Redesigning a nanobody against a Cof-type hydrolase

The target is a Cof-type HAD-IIB family hydrolase from Bacillota.

Target sequence: MSEKILFTDMDGTLLTSRKTVSPALAGLISEMIAAGHHLVLSSGRTLPSILSSAKKAGLLYPDTLIIAVNGNLVYDCKNQKALLEKTVPVPICRGIIDLAHAYGLHIQSYDDSRVVCEKEGPELSFYQKSTGLSAVLTDDIMGYIGHSPHKLLAIDLKNKNRLLSLQKDILSLYGDTVTAIFSCDQYLEVFDKTAGKGNALRFVCDHLGIPVSDSVAAGDAENDISMLDSAGVAVAMANAPQEVKVHADFITRADNDHDGLGEAILRYFL

Starting nanobody, numbered sequentially rather than by an antibody scheme: DVQLQASGGGSVQAGGSLRLSCVASQNLSYFPKVGWYRQVPGSQRERVALILDDVTSYAGSVEGRFTISRDNAKNSIYLQMNNLKPEDSAVYYCRASDGDVYWGQGTQVTVSS

Co-folded model of the target and the binder:
Amino acid sequence: MSEKILFTDMDGTLLTSRKTVSPALAGLISEMIAAGHHLVLSSGRTLPSILSSAKKAGLLYPDTLIIAVNGNLVYDCKNQKALLEKTVPVPICRGIIDLAHAYGLHIQSYDDSRVVCEKEGPELSFYQKSTGLSAVLTDDIMGYIGHSPHKLLAIDLKNKNRLLSLQKDILSLYGDTVTAIFSCDQYLEVFDKTAGKGNALRFVCDHLGIPVSDSVAAGDAENDISMLDSAGVAVAMANAPQEVKVHADFITRADNDHDGLGEAILRYFL
Amino acid sequence: DVQLQASGGGSVQAGGSLRLSCVASQNLSYFPKVGWYRQVPGSQRERVALILDDVTSYAGSVEGRFTISRDNAKNSIYLQMNNLKPEDSAVYYCRASDGDVYWGQGTQVTVSS
Repeated sequence: MSEKILFTDMDGTLLTSRKTVSPALAGLISEMIAAGHHLVLSSGRTLPSILSSAKKAGLLYPDTLIIAVNGNLVYDCKNQKALLEKTVPVPICRGIIDLAHAYGLHIQSYDDSRVVCEKEGPELSFYQKSTGLSAVLTDDIMGYIGHSPHKLLAIDLKNKNRLLSLQKDILSLYGDTVTAIFSCDQYLEVFDKTAGKGNALRFVCDHLGIPVSDSVAAGDAENDISMLDSAGVAVAMANAPQEVKVHADFITRADNDHDGLGEAILRYFL
Repeated sequence: DVQLQASGGGSVQAGGSLRLSCVASQNLSYFPKVGWYRQVPGSQRERVALILDDVTSYAGSVEGRFTISRDNAKNSIYLQMNNLKPEDSAVYYCRASDGDVYWGQGTQVTVSS
């Protein structure tokens, strides 16, 4: 009877390994929306990347909201505007870049969907191979970007120790303004402290006038944990690691390649 | 239908200990996931500790100081809280899940400096 919201990660949750949505799962999503419920796509990706993938998968319903850049941006597809935008102040970005240089670490930021960094190297090549993003090389990352970015990323392919030291220094100096978390062992991500998929979930619930208790969040990765912990009901995919599953109220039997998310739609929305 | 009754809160000096208990109205073995959350007035409820089957997870702010346990024979969930700090002051809620979510009514913990 009451309106509910499904917050879902895309890769590894809603999308198959081939980046598609099956006709059966698409049908369940259509039924959920026809029943008056809401779909929110939640991702670490930049907005252009999310929009491209969602369009190809047939997921852009009129009222779809998008949580982009791990909660740094909430986008309203219907009105084509940002509802919430979080950035890292330029002076803090420069301080973080200086710290990364002191450790000899690769550091990058973003201009739209392009990587902005100082040098070619194995870290950039590794990142580009996994993400498909193009890059701009510049001696002055913040001067090139010209505004406060959504996040910075430090990469170390050898081991985690320098990134852990960098994380400690960033939190010691800037922890009242930013957070620094690992999206994997090689990637230390730095963004606004008030950002995150969980905080974005709360923002969307408030925006729609729907209590957090009427939200269902589904995910499969560490960056979904804040969303899972914040939602009224947490769903972890069968393919999620145990560290994510422990946060779930419901673990799907099927993985993302076999419509596992459909189980949550049937149980909580239909 | 499922009721969770939390108790064991109270006032304690910083550095002290408390043990919270939560008794379920149904057989606790039906609930693979149990946990404790806390809420400071004006803030969102936050995770403190969880058990899913035999795996535990703790918030970073309490790791090493708090221990969650369950005793299915007594239908009870416990939170042992050691080396308490003023920032641990909150209402503590137990939670159980079998795919459906059930909350306790909460018990107040107050830590004075």

All structures and outcomes here are computed rather than measured, with each replacement judged from a predicted model of the interface.

What happens with Lys33Leu, in the nanobody's CDR1? Prediction: affinity is lower. In the parent, meaning the best design so far, Lys33 forms a salt bridge with target Asp249 and lies against His247 and Ala248, hydrogen bonding to their backbone. The mutant cannot be placed on the target with confidence. Leucine has neither a charge nor a side-chain donor, which probably explains the loss, and Lys33 stays.

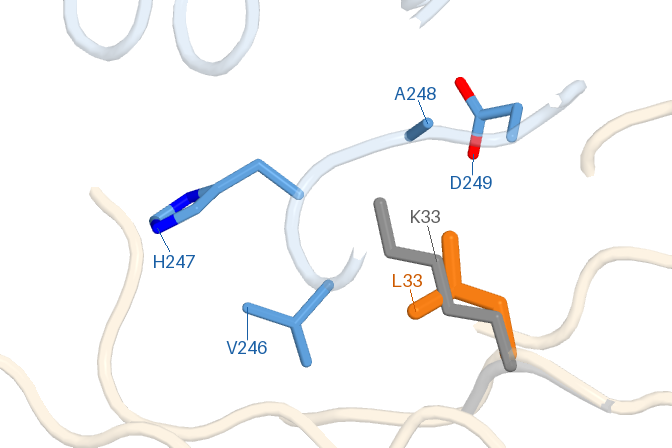
Lys33Leu overlaid on the parent's pose by target residues Val246 to Asp249, with the old side chain gray, the new one orange and the target blue. The close-ups each come from a single predicted structure, whose polar contacts are dashed; the description keeps to bonds found in a majority of the models.

How does Leu50Asn in CDR2 fare? Prediction: the mutant is far superior and becomes the parent. Leu50 rests against target His247, whereas Asn50 hydrogen bonds to the backbone of target Val246. Elsewhere, binder Arg47 loses its packing with His247, and binder Val101 its packing with Asp249. A small amide suits an exposed stretch of backbone, though one new bond need not account for so large a gain.

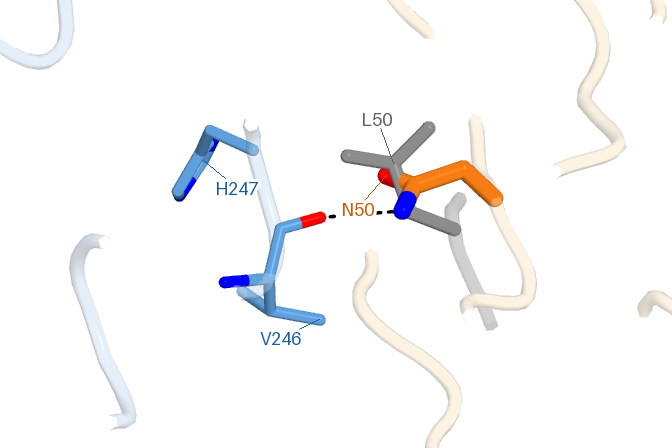
Leu50Asn beside target Val246 and His247.

What does Asp100Glu do in CDR3? Prediction: the replacement is damaging, so Asp100 is kept. The aspartate makes a salt bridge with target Arg267, while the glutamate only grazes Arg267 and Tyr268. Since the charge is the same, the likely problem is geometry, with the extra methylene moving the carboxylate out of position.

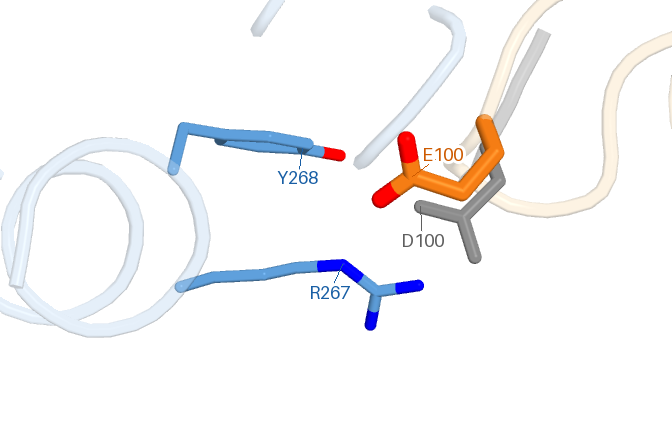
Asp100Glu with target Arg267 and Tyr268.

What about Phe31Leu in CDR1 together with Val55Tyr in CDR2? Prediction: affinity is higher, and both are carried forward. Position 31 has no lasting contact with the target before or after. Val55 touches target Val246 in the parent, and the larger tyrosine covers both Val246 and Gln242 on the same helix.

The rest of the interface adjusts too. Binder Lys33 and Arg47 gain packing with target His247, and binder Gly99 gains a backbone hydrogen bond to Asp249, while Asn50 loses its bond to Val246. The broad aromatic ring is a plausible source of the improvement, but neither replacement is tested alone.

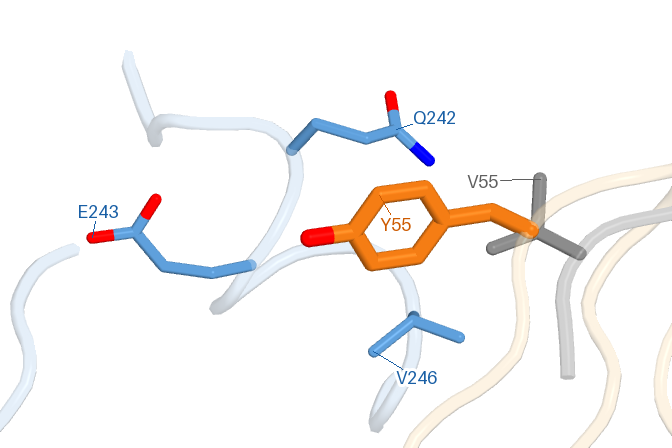
Val55Tyr near target Gln242, Glu243 and Val246.

How does the design respond to Ser57Gly in CDR2? Prediction: the mutant is far inferior. Ser57 sits against target Val246, and with glycine there is no reliable model of the complex. Removing the side chain takes away that contact and may also make this part of the nanobody too flexible. The parent keeps its serine.

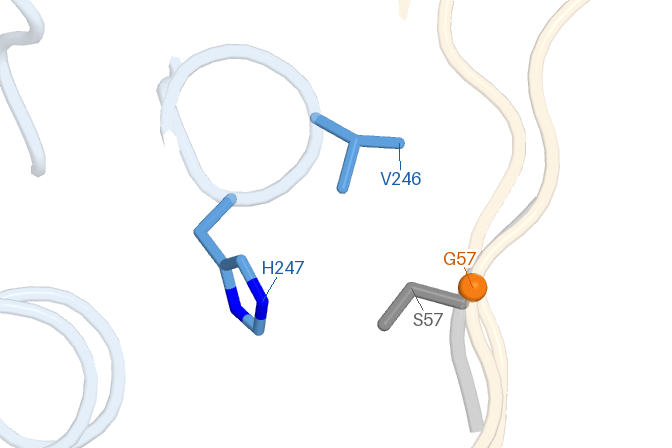
Ser57Gly next to target Val246 and His247.

What follows from Leu52Arg, also in CDR2? Prediction: it is advantageous, giving a new parent. Leucine contacts only target Val246. Arginine keeps that contact, reaches Ile251 and hydrogen bonds to the backbone of Ala248. Its long hydrocarbon stem can pack much as leucine does, while its tip offers donors to backbone oxygens. Binder Asn50 also regains its bond to Val246, and Ser57 gains one to target His247, suggesting that the whole loop sits better.

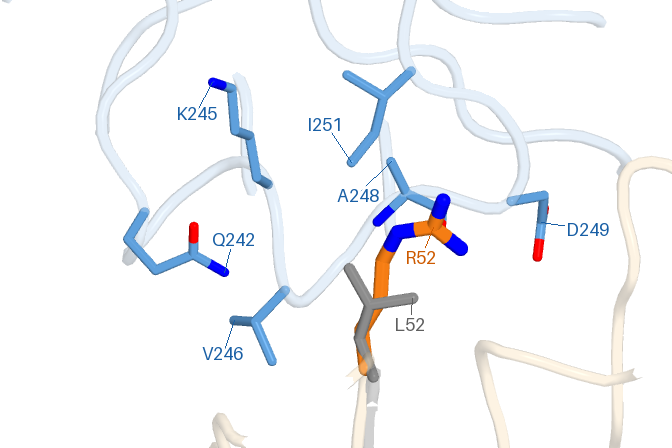
Leu52Arg among target Gln242, Lys245, Val246, Ala248, Asp249 and Ile251.

What if Tyr55Phe in CDR2 is combined with Gly99Tyr in CDR3? Prediction: the pair is tolerated without a clear gain, and the parent stands. Phe55 covers target Gln242 and Val246 as tyrosine does. Tyr99 preserves glycine's backbone hydrogen bonds to target Asp249 and Tyr268 and adds packing against Phe250 and Arg267. There seems to be room for a ring here, but the added contact brings no evident benefit in this pairing.

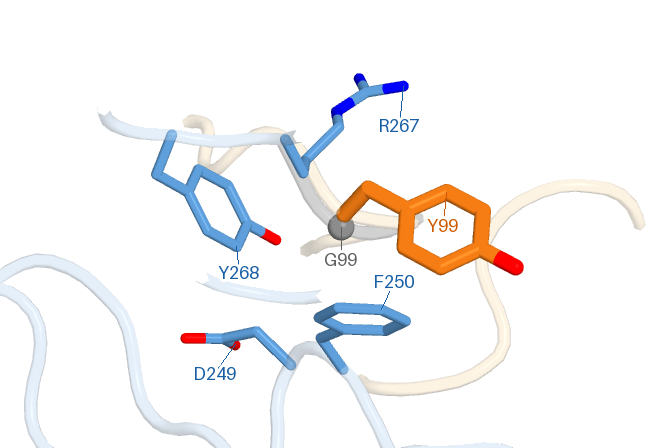
Gly99Tyr with target Asp249, Phe250, Arg267 and Tyr268.

Where does Arg52Gln lead? Prediction: affinity is much lower, and Arg52 remains. Glutamine still touches target Val246, but the Ile251 contact and the bond to the Ala248 backbone disappear, as does the bond from binder Ser57 to His247. Both leucine and glutamine fall short of arginine, so its reach and charged tip probably matter more than simply being greasy or polar.

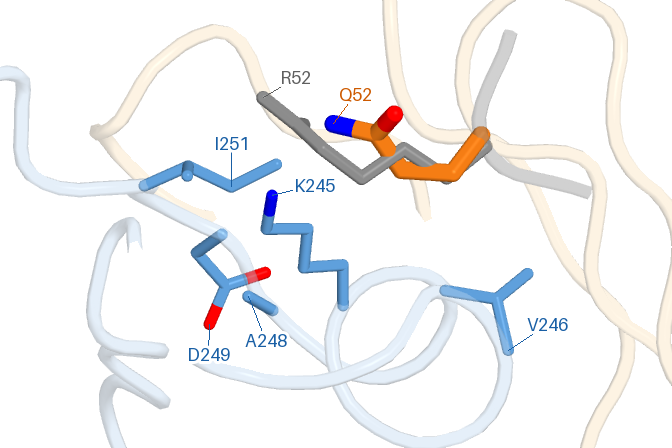
Arg52Gln near target Val246, Ala248 and Ile251.

What does Tyr55Phe do on its own? Prediction: affinity is essentially unchanged, and the parent retains tyrosine. Either ring lies across target Gln242 and Val246. The hydroxyl therefore appears dispensable, with the ring supplying whatever this position contributes.

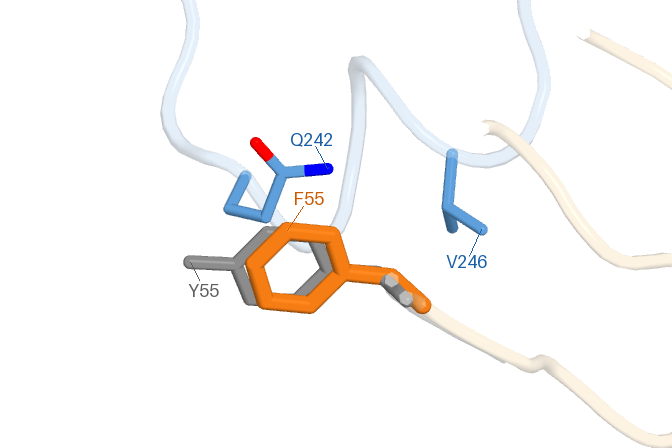
Tyr55Phe against target Gln242 and Val246.

How do Lys33Thr in CDR1 and Asn50Glu in CDR2 behave together? Prediction: they are severely damaging, and neither is kept. In the parent, Lys33 pairs with target Asp249 and bonds to the His247 backbone, while Asn50 bonds to the Val246 backbone. The mutant has no trustworthy placement. Removing a positive charge and adding a negative one near Asp249 is plausibly unfavorable. The earlier leucine mutant makes the loss of lysine a suspect, but the share due to glutamate is unknown.

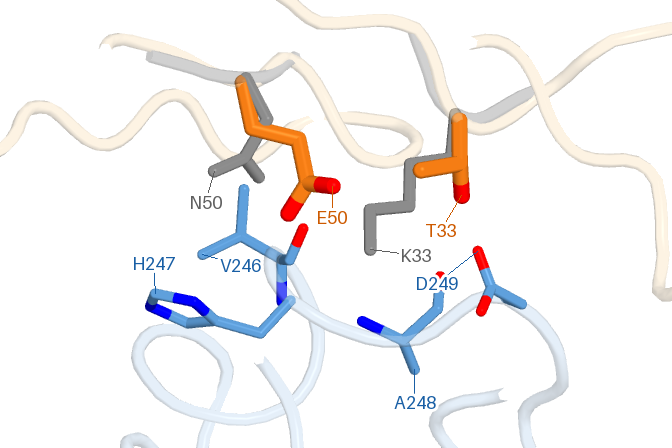
Lys33Thr and Asn50Glu overlaid on the parent's pose, with target Val246, His247, Ala248 and Asp249.

What is the effect of Ser97Ile in CDR3? Prediction: affinity is far lower, so serine stays. Ser97 nestles against target Asp249 and hydrogen bonds to it, whereas the mutant's position on the target is uncertain. Isoleucine removes the hydroxyl and probably crowds the carboxylate with a branched, nonpolar group.

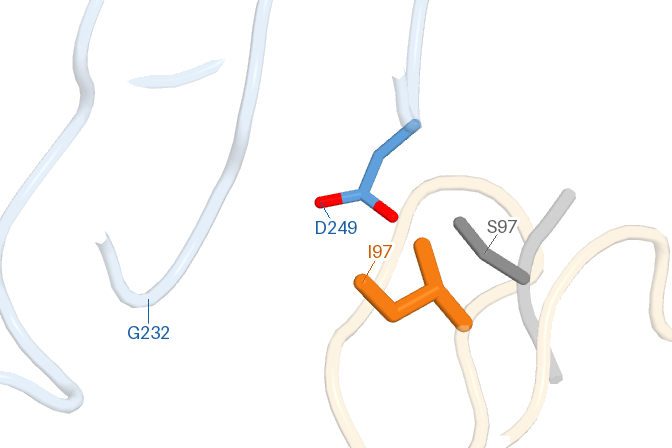
Ser97Ile beside target Gly232 and Asp249.

What happens when Asn50Leu restores the starting residue? Prediction: the replacement is tolerated, with about the same result as the parent, which keeps Asn50. The hydrogen bond to the target's Val246 backbone gives way to packing against His247. This reverses the exchange that earlier brought a large gain, and these contacts do not explain the difference. Perhaps the replacements adopted since, including nearby Arg52 and Tyr55, make the interface less dependent on position 50.

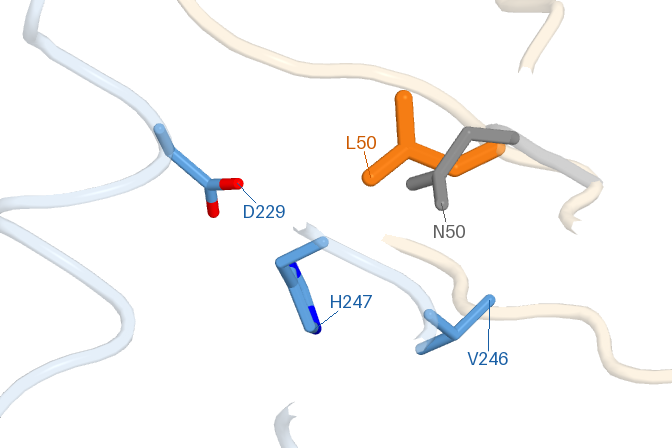
Asn50Leu with target Asp229, Val246 and His247.

How does the CDR3 pair Gly99Gln and Val101Lys compare? Prediction: this mutant is far inferior and is dropped. Gln99 keeps the backbone bonds to target Asp249 and Tyr268, touches Phe250 and hydrogen bonds to Arg267. At position 101, valine's packing against Asp249 is replaced by lysine's contact with target Gly232 and a bond to its backbone.

These contacts do not obviously explain such a loss. Lysine might disturb binder Arg95, another positive residue that bonds to Gly232, or valine's cover over Asp249 might matter. Neither replacement can be blamed alone.

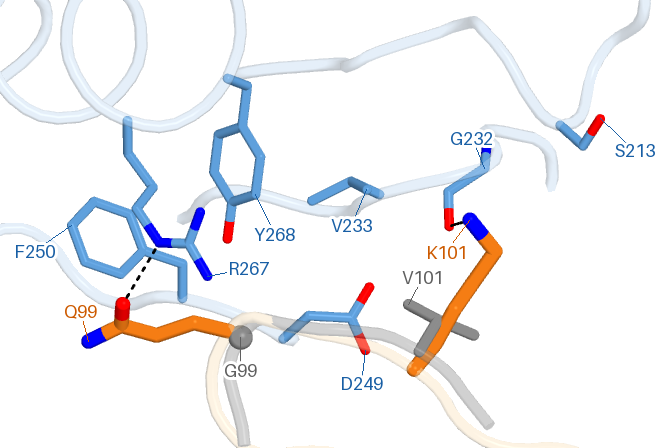
Gly99Gln and Val101Lys near target Gly232, Asp249, Phe250, Arg267 and Tyr268.

What comes of Thr56Met in CDR2? Prediction: affinity is about the same, and threonine is retained. Both side chains merely brush target Val246, which fits a peripheral position. Binder Ser57 loses its hydrogen bond to target His247 at no clear cost, so that bond seems inessential.

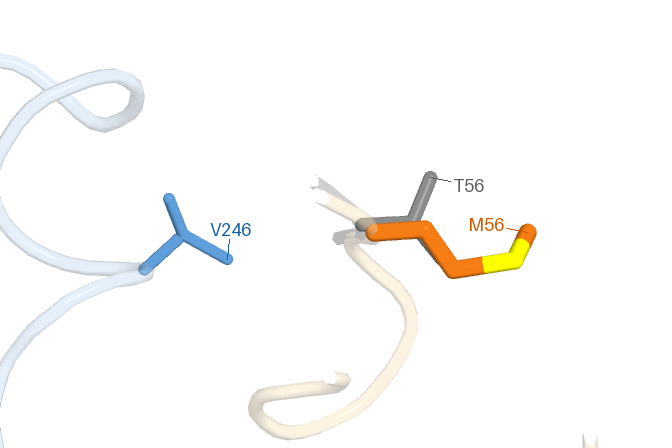
Thr56Met beside target Val246.

The best design carries Phe31Leu, Leu50Asn, Leu52Arg and Val55Tyr. Its predicted affinity is far higher than that of the starting nanobody, and its interface is modelled with confidence.

Final sequence: DVQLQASGGGSVQAGGSLRLSCVASQNLSYLPKVGWYRQVPGSQRERVANIRDDYTSYAGSVEGRFTISRDNAKNSIYLQMNNLKPEDSAVYYCRASDGDVYWGQGTQVTVSS

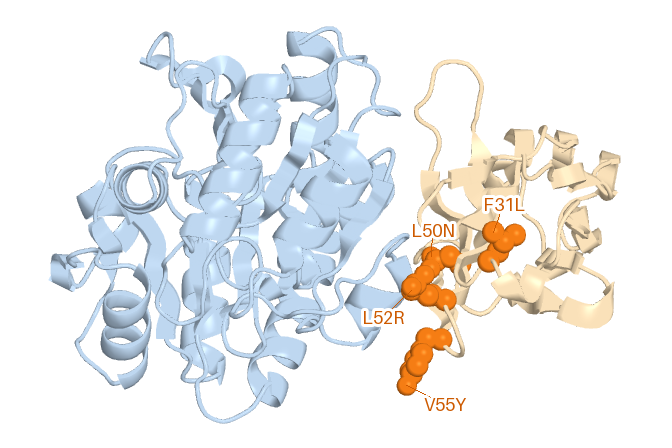
The final complex, with the target pale blue, the binder pale orange and side chains that differ from the start shown as orange spheres.

The predictions favor a binder built around the target's stretch from Val246 to Asp249. Target Asp249 is met by positive charges from binder Lys33 and Arg95, a small hydroxyl from Ser97, the backbone of Gly99 and nonpolar packing from Val101. Further salt bridges join binder Asp100 to target Arg267 and binder Arg47 to target Asp229, and binder Gln44 rests on Arg202. Positions 44, 47 and 95 are never varied, so their importance is untested.

In CDR2, the predictions favor a long, positive arginine at 52 that reaches the target's Ala248 backbone and Ile251, and serine over glycine at 57. Tyrosine and phenylalanine serve about equally at 55, over target Gln242 and Val246. Asparagine at 50 is strongly preferred in the starting background, although leucine does about as well in the final one.

They argue against giving up Lys33 or Arg52, putting a bulky nonpolar residue at 97, lengthening the acid at 100, or combining glutamine at 99 with lysine at 101. Extra contacts around CDR3 bring no predicted gain in these mutants, so the safer course is to preserve the arrangement around target Asp249 and refine the fit of CDR2 beside it.